Engineer: The target is single-stranded DNA-binding protein from Flavobacteriaceae.

Target sequence: MNGTINKVILLGNLGDDIKIHRFESNQLLARFPLATSESYTDKATQEKIQKTEWHTIVAKGKLAEVCQGNLHKGDKIYLEGKIKNRKWDDESGQTKYITEIYADKIEFISLKNP

Starting binder: GEEERRAALREFYAAVADAERRFGPFTEDERDVIAYYERLIREAENPQMMGFFLQNAAAFPYIYIGEDREARRNQ

The predicted pose of the binder on its target:
């Protein structure tokens, strides 16, 4: 045991239909947006506030294949995975950062979008 | 609004062009995925979503296409 935990649990809605990519190296990739939302009432105004967070989900191999066949925009899924921080240098040499969630388990909660 | 969307798309196109210069011509399948990301930016409902989708989209040609090219070179 290495003494650390890297675990993410999300229950959210797909931001779009899933596009699978098969690279020439035979890697399968599904990389798609997932939305989670929270709501609360603003004490001062009594207005209901909804705050949405977007997450980039990465699924590879067999899991990517299963996602494409079963999931559509707006469907609700439960997932477990790991955070991976990624970076690259853009055309001006500036370093860019993104946080991705690499899924290792996905469960289908709702397969119809209202 | 539309000005922010145009700026995001311009930035995305610049990223795609730069990545293609670095990693060589994209395959048809890679171009299809790039088009998928372009559509996410075009259909984003507000500037926050445009920013998220732009950042998310730009990672694909730089990281994932780049890694694929390295994997093929090492075979």
């Amino acid at each position: 045991m290495n003494g650390t935990i890297n675990k993410v649990i999300l229950l959210g809605n797909l931001g779009d239909d899933i596009k699978i990519h098969r690279f020439e190296s035979n890697q399968l990739l599904a990389r798609f947006p997932l939305a989670t939302s929270e709501s609360y009432t603003d004490k001062a105004t009594q207005e209901k506030i909804q705050k949405t967070e977007w997450h980039t989900i990465v699924a590879k191999g067999k899991l990517a294949e299963v996602c494409q066949g079963n999931l559509h925009k707006g469907d609700k899924i439960y997932l477990e995975g790991k955070i991976k921080n990624r970076k690259w240098d853009d055309e001006s040499g500036q370093t860019k950062y993104i946080t991705e969630i690499y899924a290792d388990k996905i469960e289908f909660i709702s397969l119809k979008n209202p | 609004g539309e000005e922010e969307r145009r700026a995001a798309l311009r930035e995305f196109y610049a990223a795609v062009a730069d990545a293609e210069r670095r990693f060589g011509p994209f395959t048809e399948d890679e171009r299809d995925v790039i088009a998928y990301y372009e559509r996410l930016i075009r259909e984003a409902e507000n500037p926050q979503m445009m920013g998220f989708f732009l950042q998310n989209a730009a990672a694909f040609p730089y990281i994932y296409i780049g890694e694929d090219r390295e994997a093929r070179r090492n075979q």

Analyst: Every structure and outcome here comes from computational prediction, with no measurement of binding.

Engineer: The first design combines D18E, Y36D and A71S. What do those binder residues touch, and what happens?

Analyst: D18 lies against target E91, A71 grazes target S25, and Y36 rests on target K19 while hydrogen bonding to the backbone of target D17. The result is a large predicted loss. D36 forms a salt bridge with K19, but gives up the hydrogen bond and brings negative charge near target D16. That may be a poor trade, though E18 also remains beside a like charge and S71 makes no lasting contact.

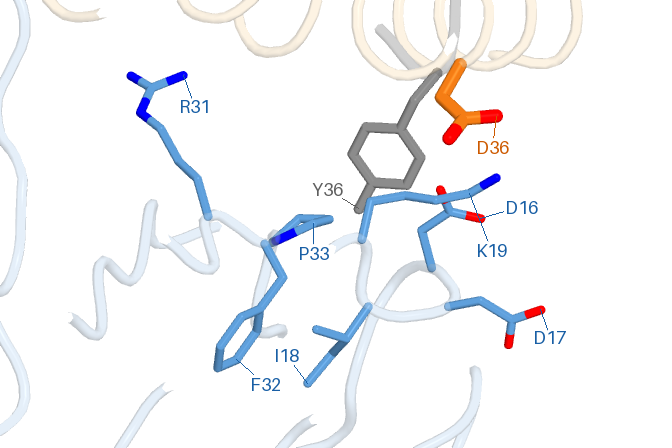
Y36D near target D16, D17 and K19, with the old side chain gray, the new one orange and target residues blue. Dashes in these pictures mark polar contacts in a single prediction; only those that persist from model to model count as bonds in the text.

Engineer: What about P61L with D68E, both in helix 3?

Analyst: P61 has no regular contact with the target, while D68 leans on target F23 and hydrogen bonds to target S25. The pair is predicted to be advantageous and becomes the parent sequence. E68 keeps F23 but loses the S25 bonds and approaches acidic target E24, so the contacts don't explain the gain. L61 stays off the interface, but replacing proline may steady the helix by restoring a backbone hydrogen bond donor.

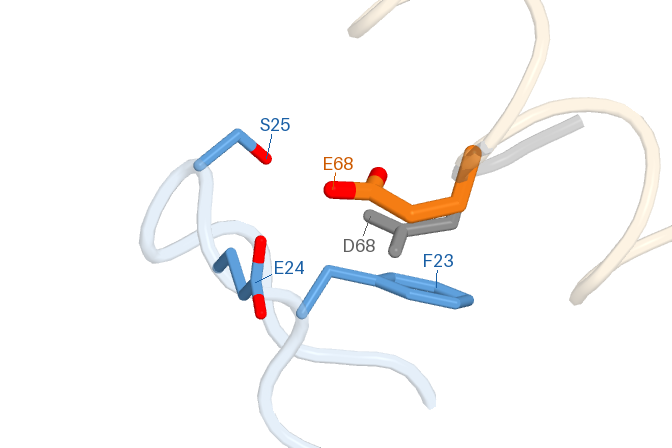
D68E beside target F23, E24 and S25.

Engineer: How do A15N, I63F and E68I fare on that parent?

Analyst: A15 skims target E91, I63 sits against target R86 and W88, and E68 lies on target F23. This design is predicted to be severely damaging, so it is dropped. F63 retains only R86, I68 adds target Q27, and N15 remains peripheral. A rigid ring may fit beside W88 less well than isoleucine, but the three effects can't be separated.

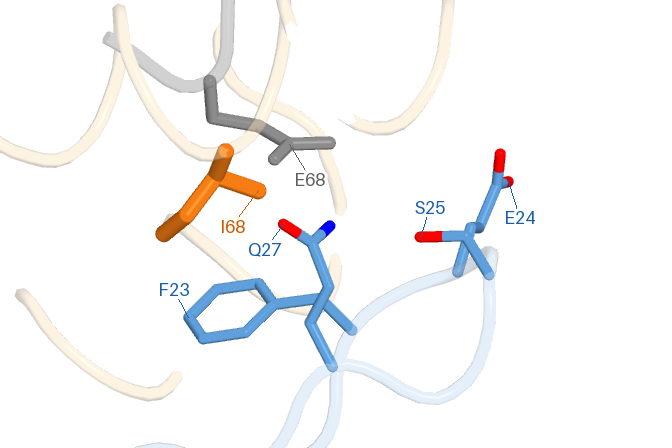
E68I with target F23, E24, S25 and Q27.

Engineer: And R39Q, L40F and F52Y?

Analyst: R39 forms a salt bridge with target D16, which L40 also touches, and F52 nestles against target P33, W54 and H55. A large loss is predicted. F40 still meets D16, but the neutral Q39 lets go and Y52 keeps only P33. Either the missing charge pair or the reduced aromatic packing could be responsible.

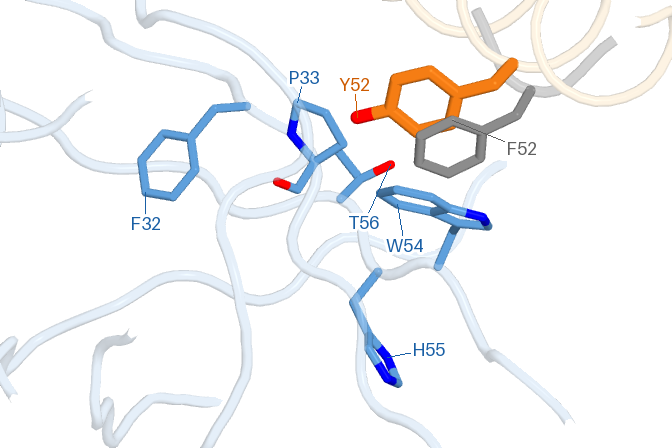
F52Y near target P33, W54 and H55.

Engineer: What happens with Q55M and A59G?

Analyst: Q55 hydrogen bonds to the backbone of target Y97 and touches target I98, while A59 fits against target W88 and I98. The mutations are predicted to be tolerated, leaving the parent sequence in place. M55 shifts onto W88, and G59 makes only faint contact. The Y97 bond and alanine's methyl group seem dispensable, unless methionine's packing compensates.

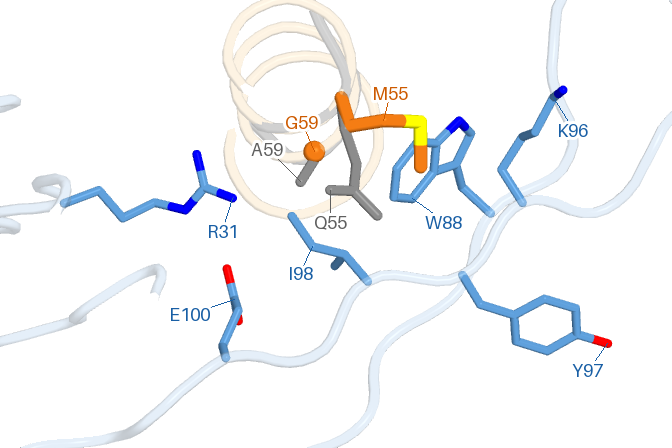
Q55M and A59G near target W88, Y97 and I98.

Engineer: Next is F52W with E68M.

Analyst: F52 covers target P33, W54 and H55, and E68 contacts target F23. The prediction is a heavy loss. W52 keeps its partners and adds target T56, and M68 adds target H21, yet binder F53 leaves P33 and binder N56 loses its backbone bond to target R31. The larger ring may displace its neighbors, although losing glutamate could also matter.

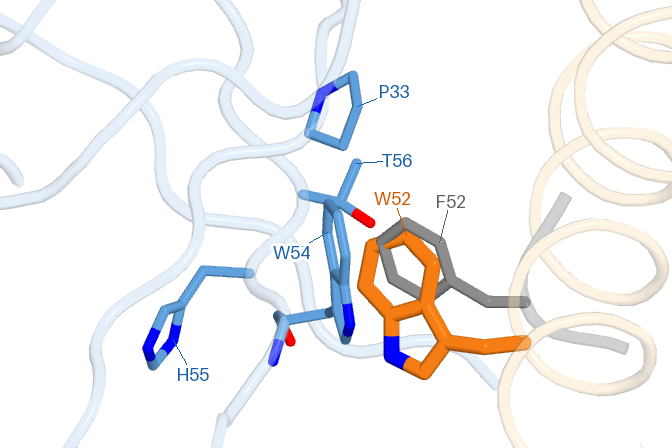
F52W against target P33, W54, H55 and T56.

Engineer: What do G51A and Q55A do?

Analyst: G51 makes no sustained target contact, and Q55 reaches target Y97 and I98. Little change is predicted, and neither mutation is kept. A51 stays clear of the target, while A55 merely brushes target W88 and I98. This is further evidence that the Y97 hydrogen bond is optional.

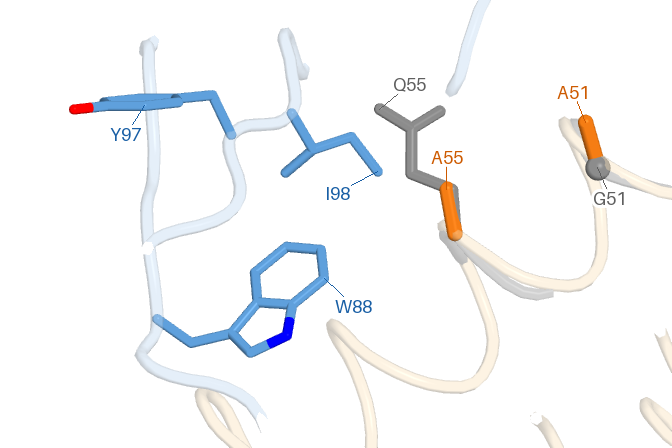
Q55A and G51A, with target W88, Y97 and I98.

Engineer: How about F53M, A58V and R72W?

Analyst: F53 touches target P33, A58 touches target W88, and R72 pairs with target E24. All three together are predicted to be tolerated, with no change of parent. M53 and V58 keep the same partners, and W72 lies along target E24 and S25. Binder E68 also gains salt bridges to target K60 and R86, which might offset the one lost.

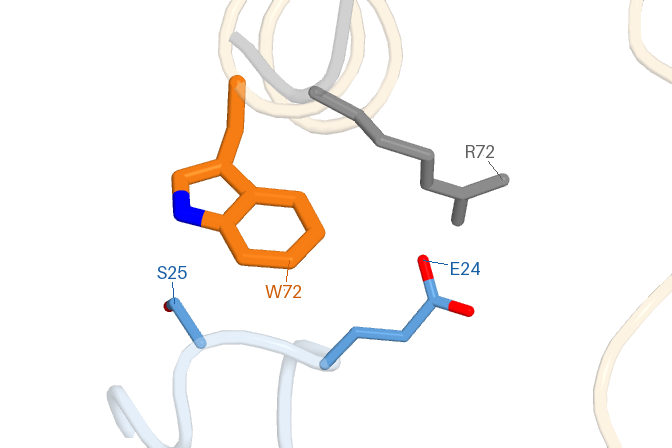
R72W beside target E24 and S25.

Engineer: Then D29Q, E68L and R72H?

Analyst: D29 rests on target H21, E68 on target F23, and R72 has its salt bridge to target E24. This combination is predicted to be damaging. Q29 gains hydrogen bonds to H21 and the backbone of target R22, L68 keeps F23, and H72 hardly reaches E24. Since tryptophan is tolerated at 72 without the bridge, I suspect the other two mutations more.

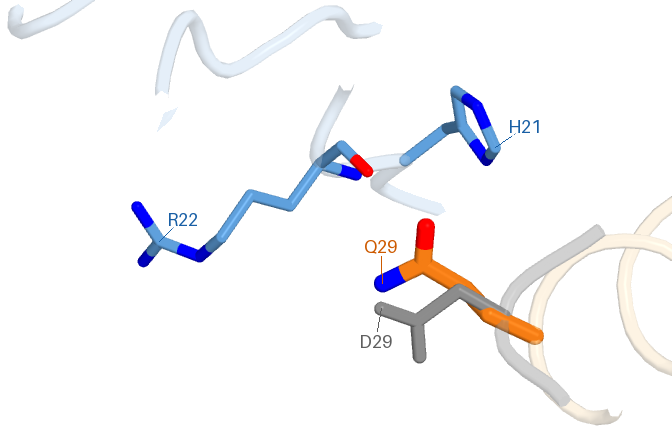
D29Q next to target H21 and R22.

Engineer: What comes of D29S, Q55N and A57G?

Analyst: D29 contacts target H21, Q55 contacts target Y97 and I98, and A57 has no steady partner on the target. They bring a predicted gain, and this design becomes the parent sequence. S29 hydrogen bonds to H21 and the backbone of target R22, while N55 keeps the Y97 bond and meets target W88. G57 stays off the interface, and binder E11 gains a salt bridge to target K96. Glutamine at 29 makes the same bonds, so serine's compactness may help, but no single mutation can take the credit.

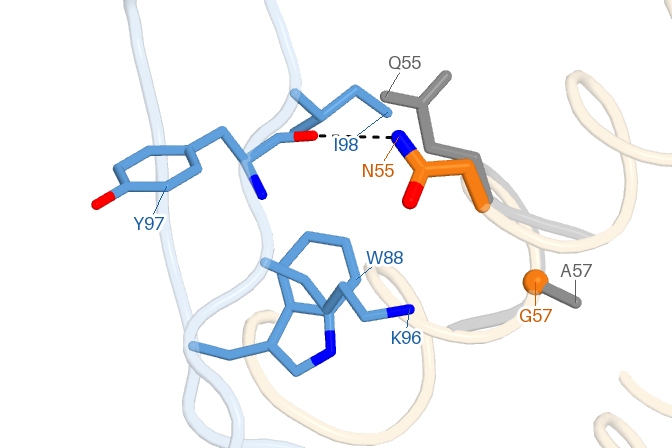
Q55N and A57G, with target W88, K96, Y97 and I98.

Engineer: From there, what about A15V and A59E?

Analyst: A15 is at the fringe of target E91, and A59 is tucked against target W88 and I98. The pair is predicted to be highly damaging. V15 stays marginal. E59 bridges to target R31 but leaves W88 and nears acidic target E100, while binder N55 loses its hold on W88 and target Y97. The site probably has little room for a long, charged side chain.

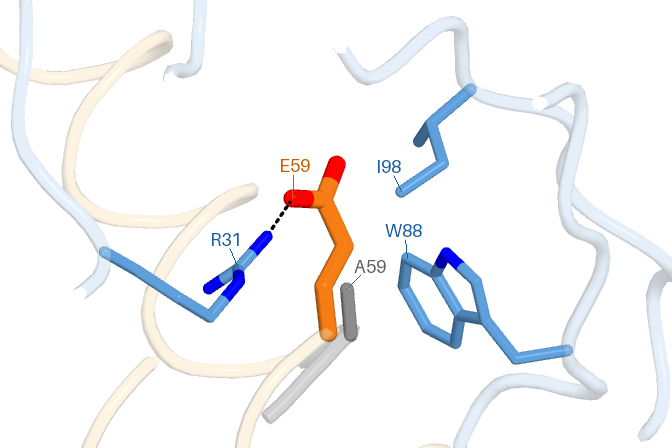
A59E among target R31, W88 and I98.

Engineer: And E11Q with R22K, in helix 1?

Analyst: E11 pairs with target K96 close to acidic target D90 and E91, and binder R22 hydrogen bonds to the backbone of target D89 and D90. The predicted effect is neutral, so the parent stands. Both new residues make only glancing contact. These polar links may be worth little, or removing E11's repulsion may balance their loss.

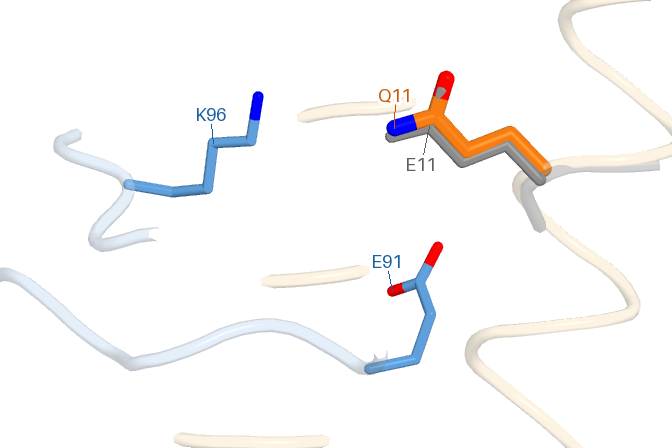
E11Q near target E91 and K96.

Engineer: What follows from A15Q and Y36Q?

Analyst: A15 just reaches target E91, while Y36 lies on target K19 and bonds to the backbone of target D17. Here there is a predicted loss. Q36 preserves both contacts and adds a hydrogen bond to target D16, while Q15 loses touch and binder E11 parts from target K96. Tyrosine's broad ring may matter beyond its hydrogen bond, or position 15 may prefer alanine.

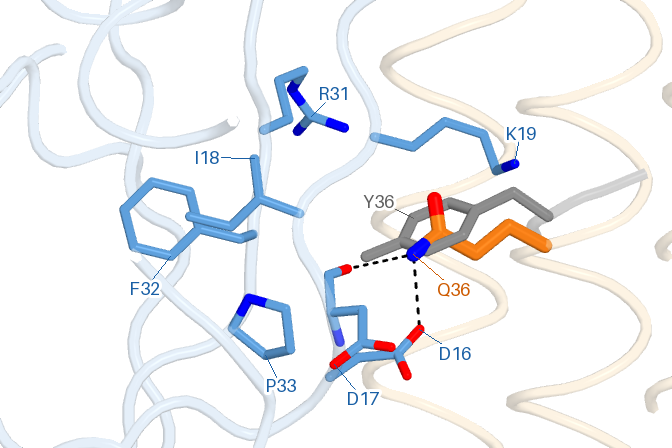
Y36Q near target D16, D17 and K19.

Engineer: How does the design with R22Q, A59L and E68L do?

Analyst: In the parent, binder R22 holds the backbone of target D89 and D90, and A59 meets target W88 and I98. E68 lies on target F23 and E24, bonding to the latter's backbone. The predicted loss is large. Q22 disengages, L68 trades E24 for target Q27, and L59 spreads onto target R86 and E100. Helix 2 loses contacts with target H21 and D17, suggesting that extra bulk at 59 may shift the binder.

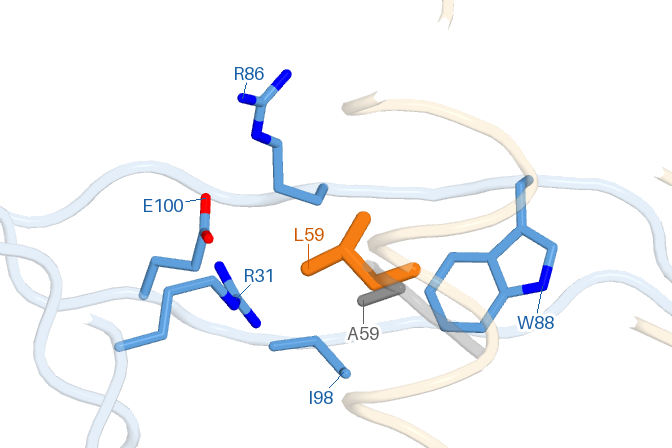
A59L among target R86, W88, I98 and E100.

Engineer: What about F53W, F60S and E68K?

Analyst: F53 sits on target P33, F60 on target H21 and L29, and E68 on target F23 and E24. These are predicted to be strongly damaging. W53 keeps P33, K68 keeps only F23, and S60 exchanges its packing for a hydrogen bond to target R31. Removing that ring plausibly leaves a gap, and lysine forms no salt bridge with E24 in return.

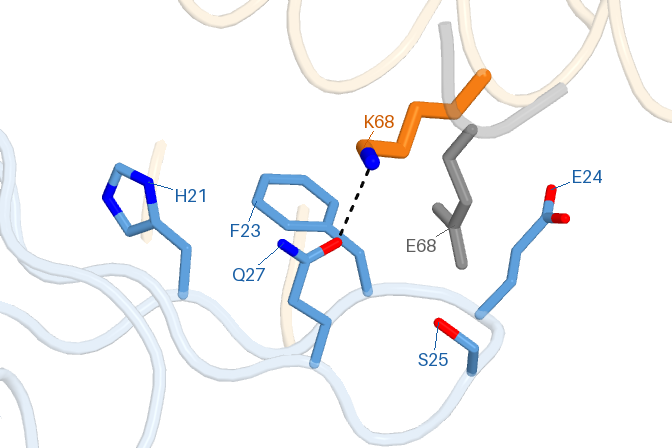
E68K near target F23, E24 and S25.

Engineer: And Y36E with E68W?

Analyst: Y36 contacts target K19 and the backbone of target D17, while E68 contacts target F23 and E24. The predictions show a large loss. E36 retains only K19 and W68 only F23. Each gives up a hydrogen bond to the target's backbone, which may contribute.

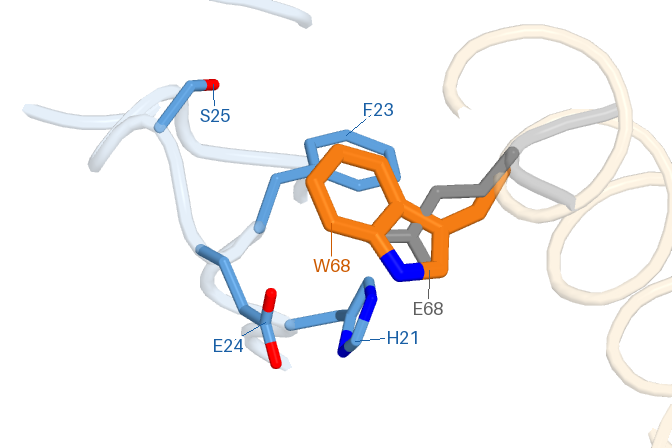
E68W near target F23, E24 and S25.

Engineer: Which design comes out best overall?

Analyst: The one carrying D29S, Q55N, A57G, P61L and D68E. It is a large predicted gain over the start, with a confidently modelled interface.

Final binder: GEEERRAALREFYAAVADAERRFGPFTESERDVIAYYERLIREAENPQMMGFFLNNGAAFLYIYIGEEREARRNQ

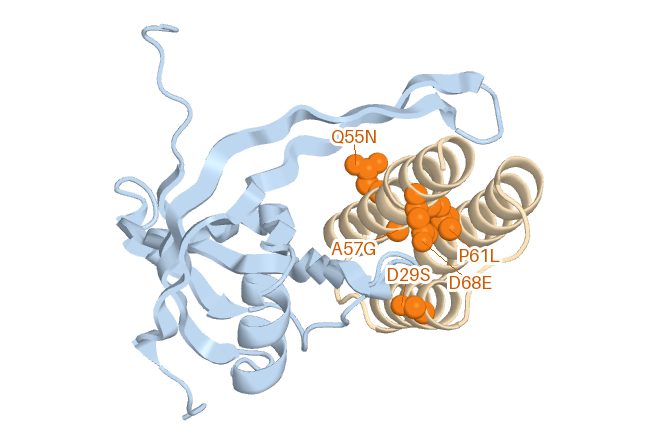
The final complex, with the target pale blue, the binder pale orange and side chains that differ from the start as orange spheres.

Engineer: So what does this target want from a binder?

Analyst: The predictions favor a helix 3 that lays nonpolar side chains across the target's strands: F52 on target P33, W54 and H55, F60 on target H21 and L29, and I63 on target R86 and W88. Position 59 seems to need something small, while 55 is permissive. Binder N56, Y62, Y64 and E67 add hydrogen bonds and a salt bridge, though they are never varied.

On helix 2, the favored residues are a small polar S29 by target H21, an aromatic Y36 on target K19, and a positive R39 opposite target D16. Glutamate is favored at 68, although the contacts don't fully explain why.

The predictions argue against bigger side chains at 15, 52 and 59, replacing the rings at 36 and 60 with polar groups, and hydrophobic or positive residues at 68. Since mutations always come in groups, each of these preferences is an inference.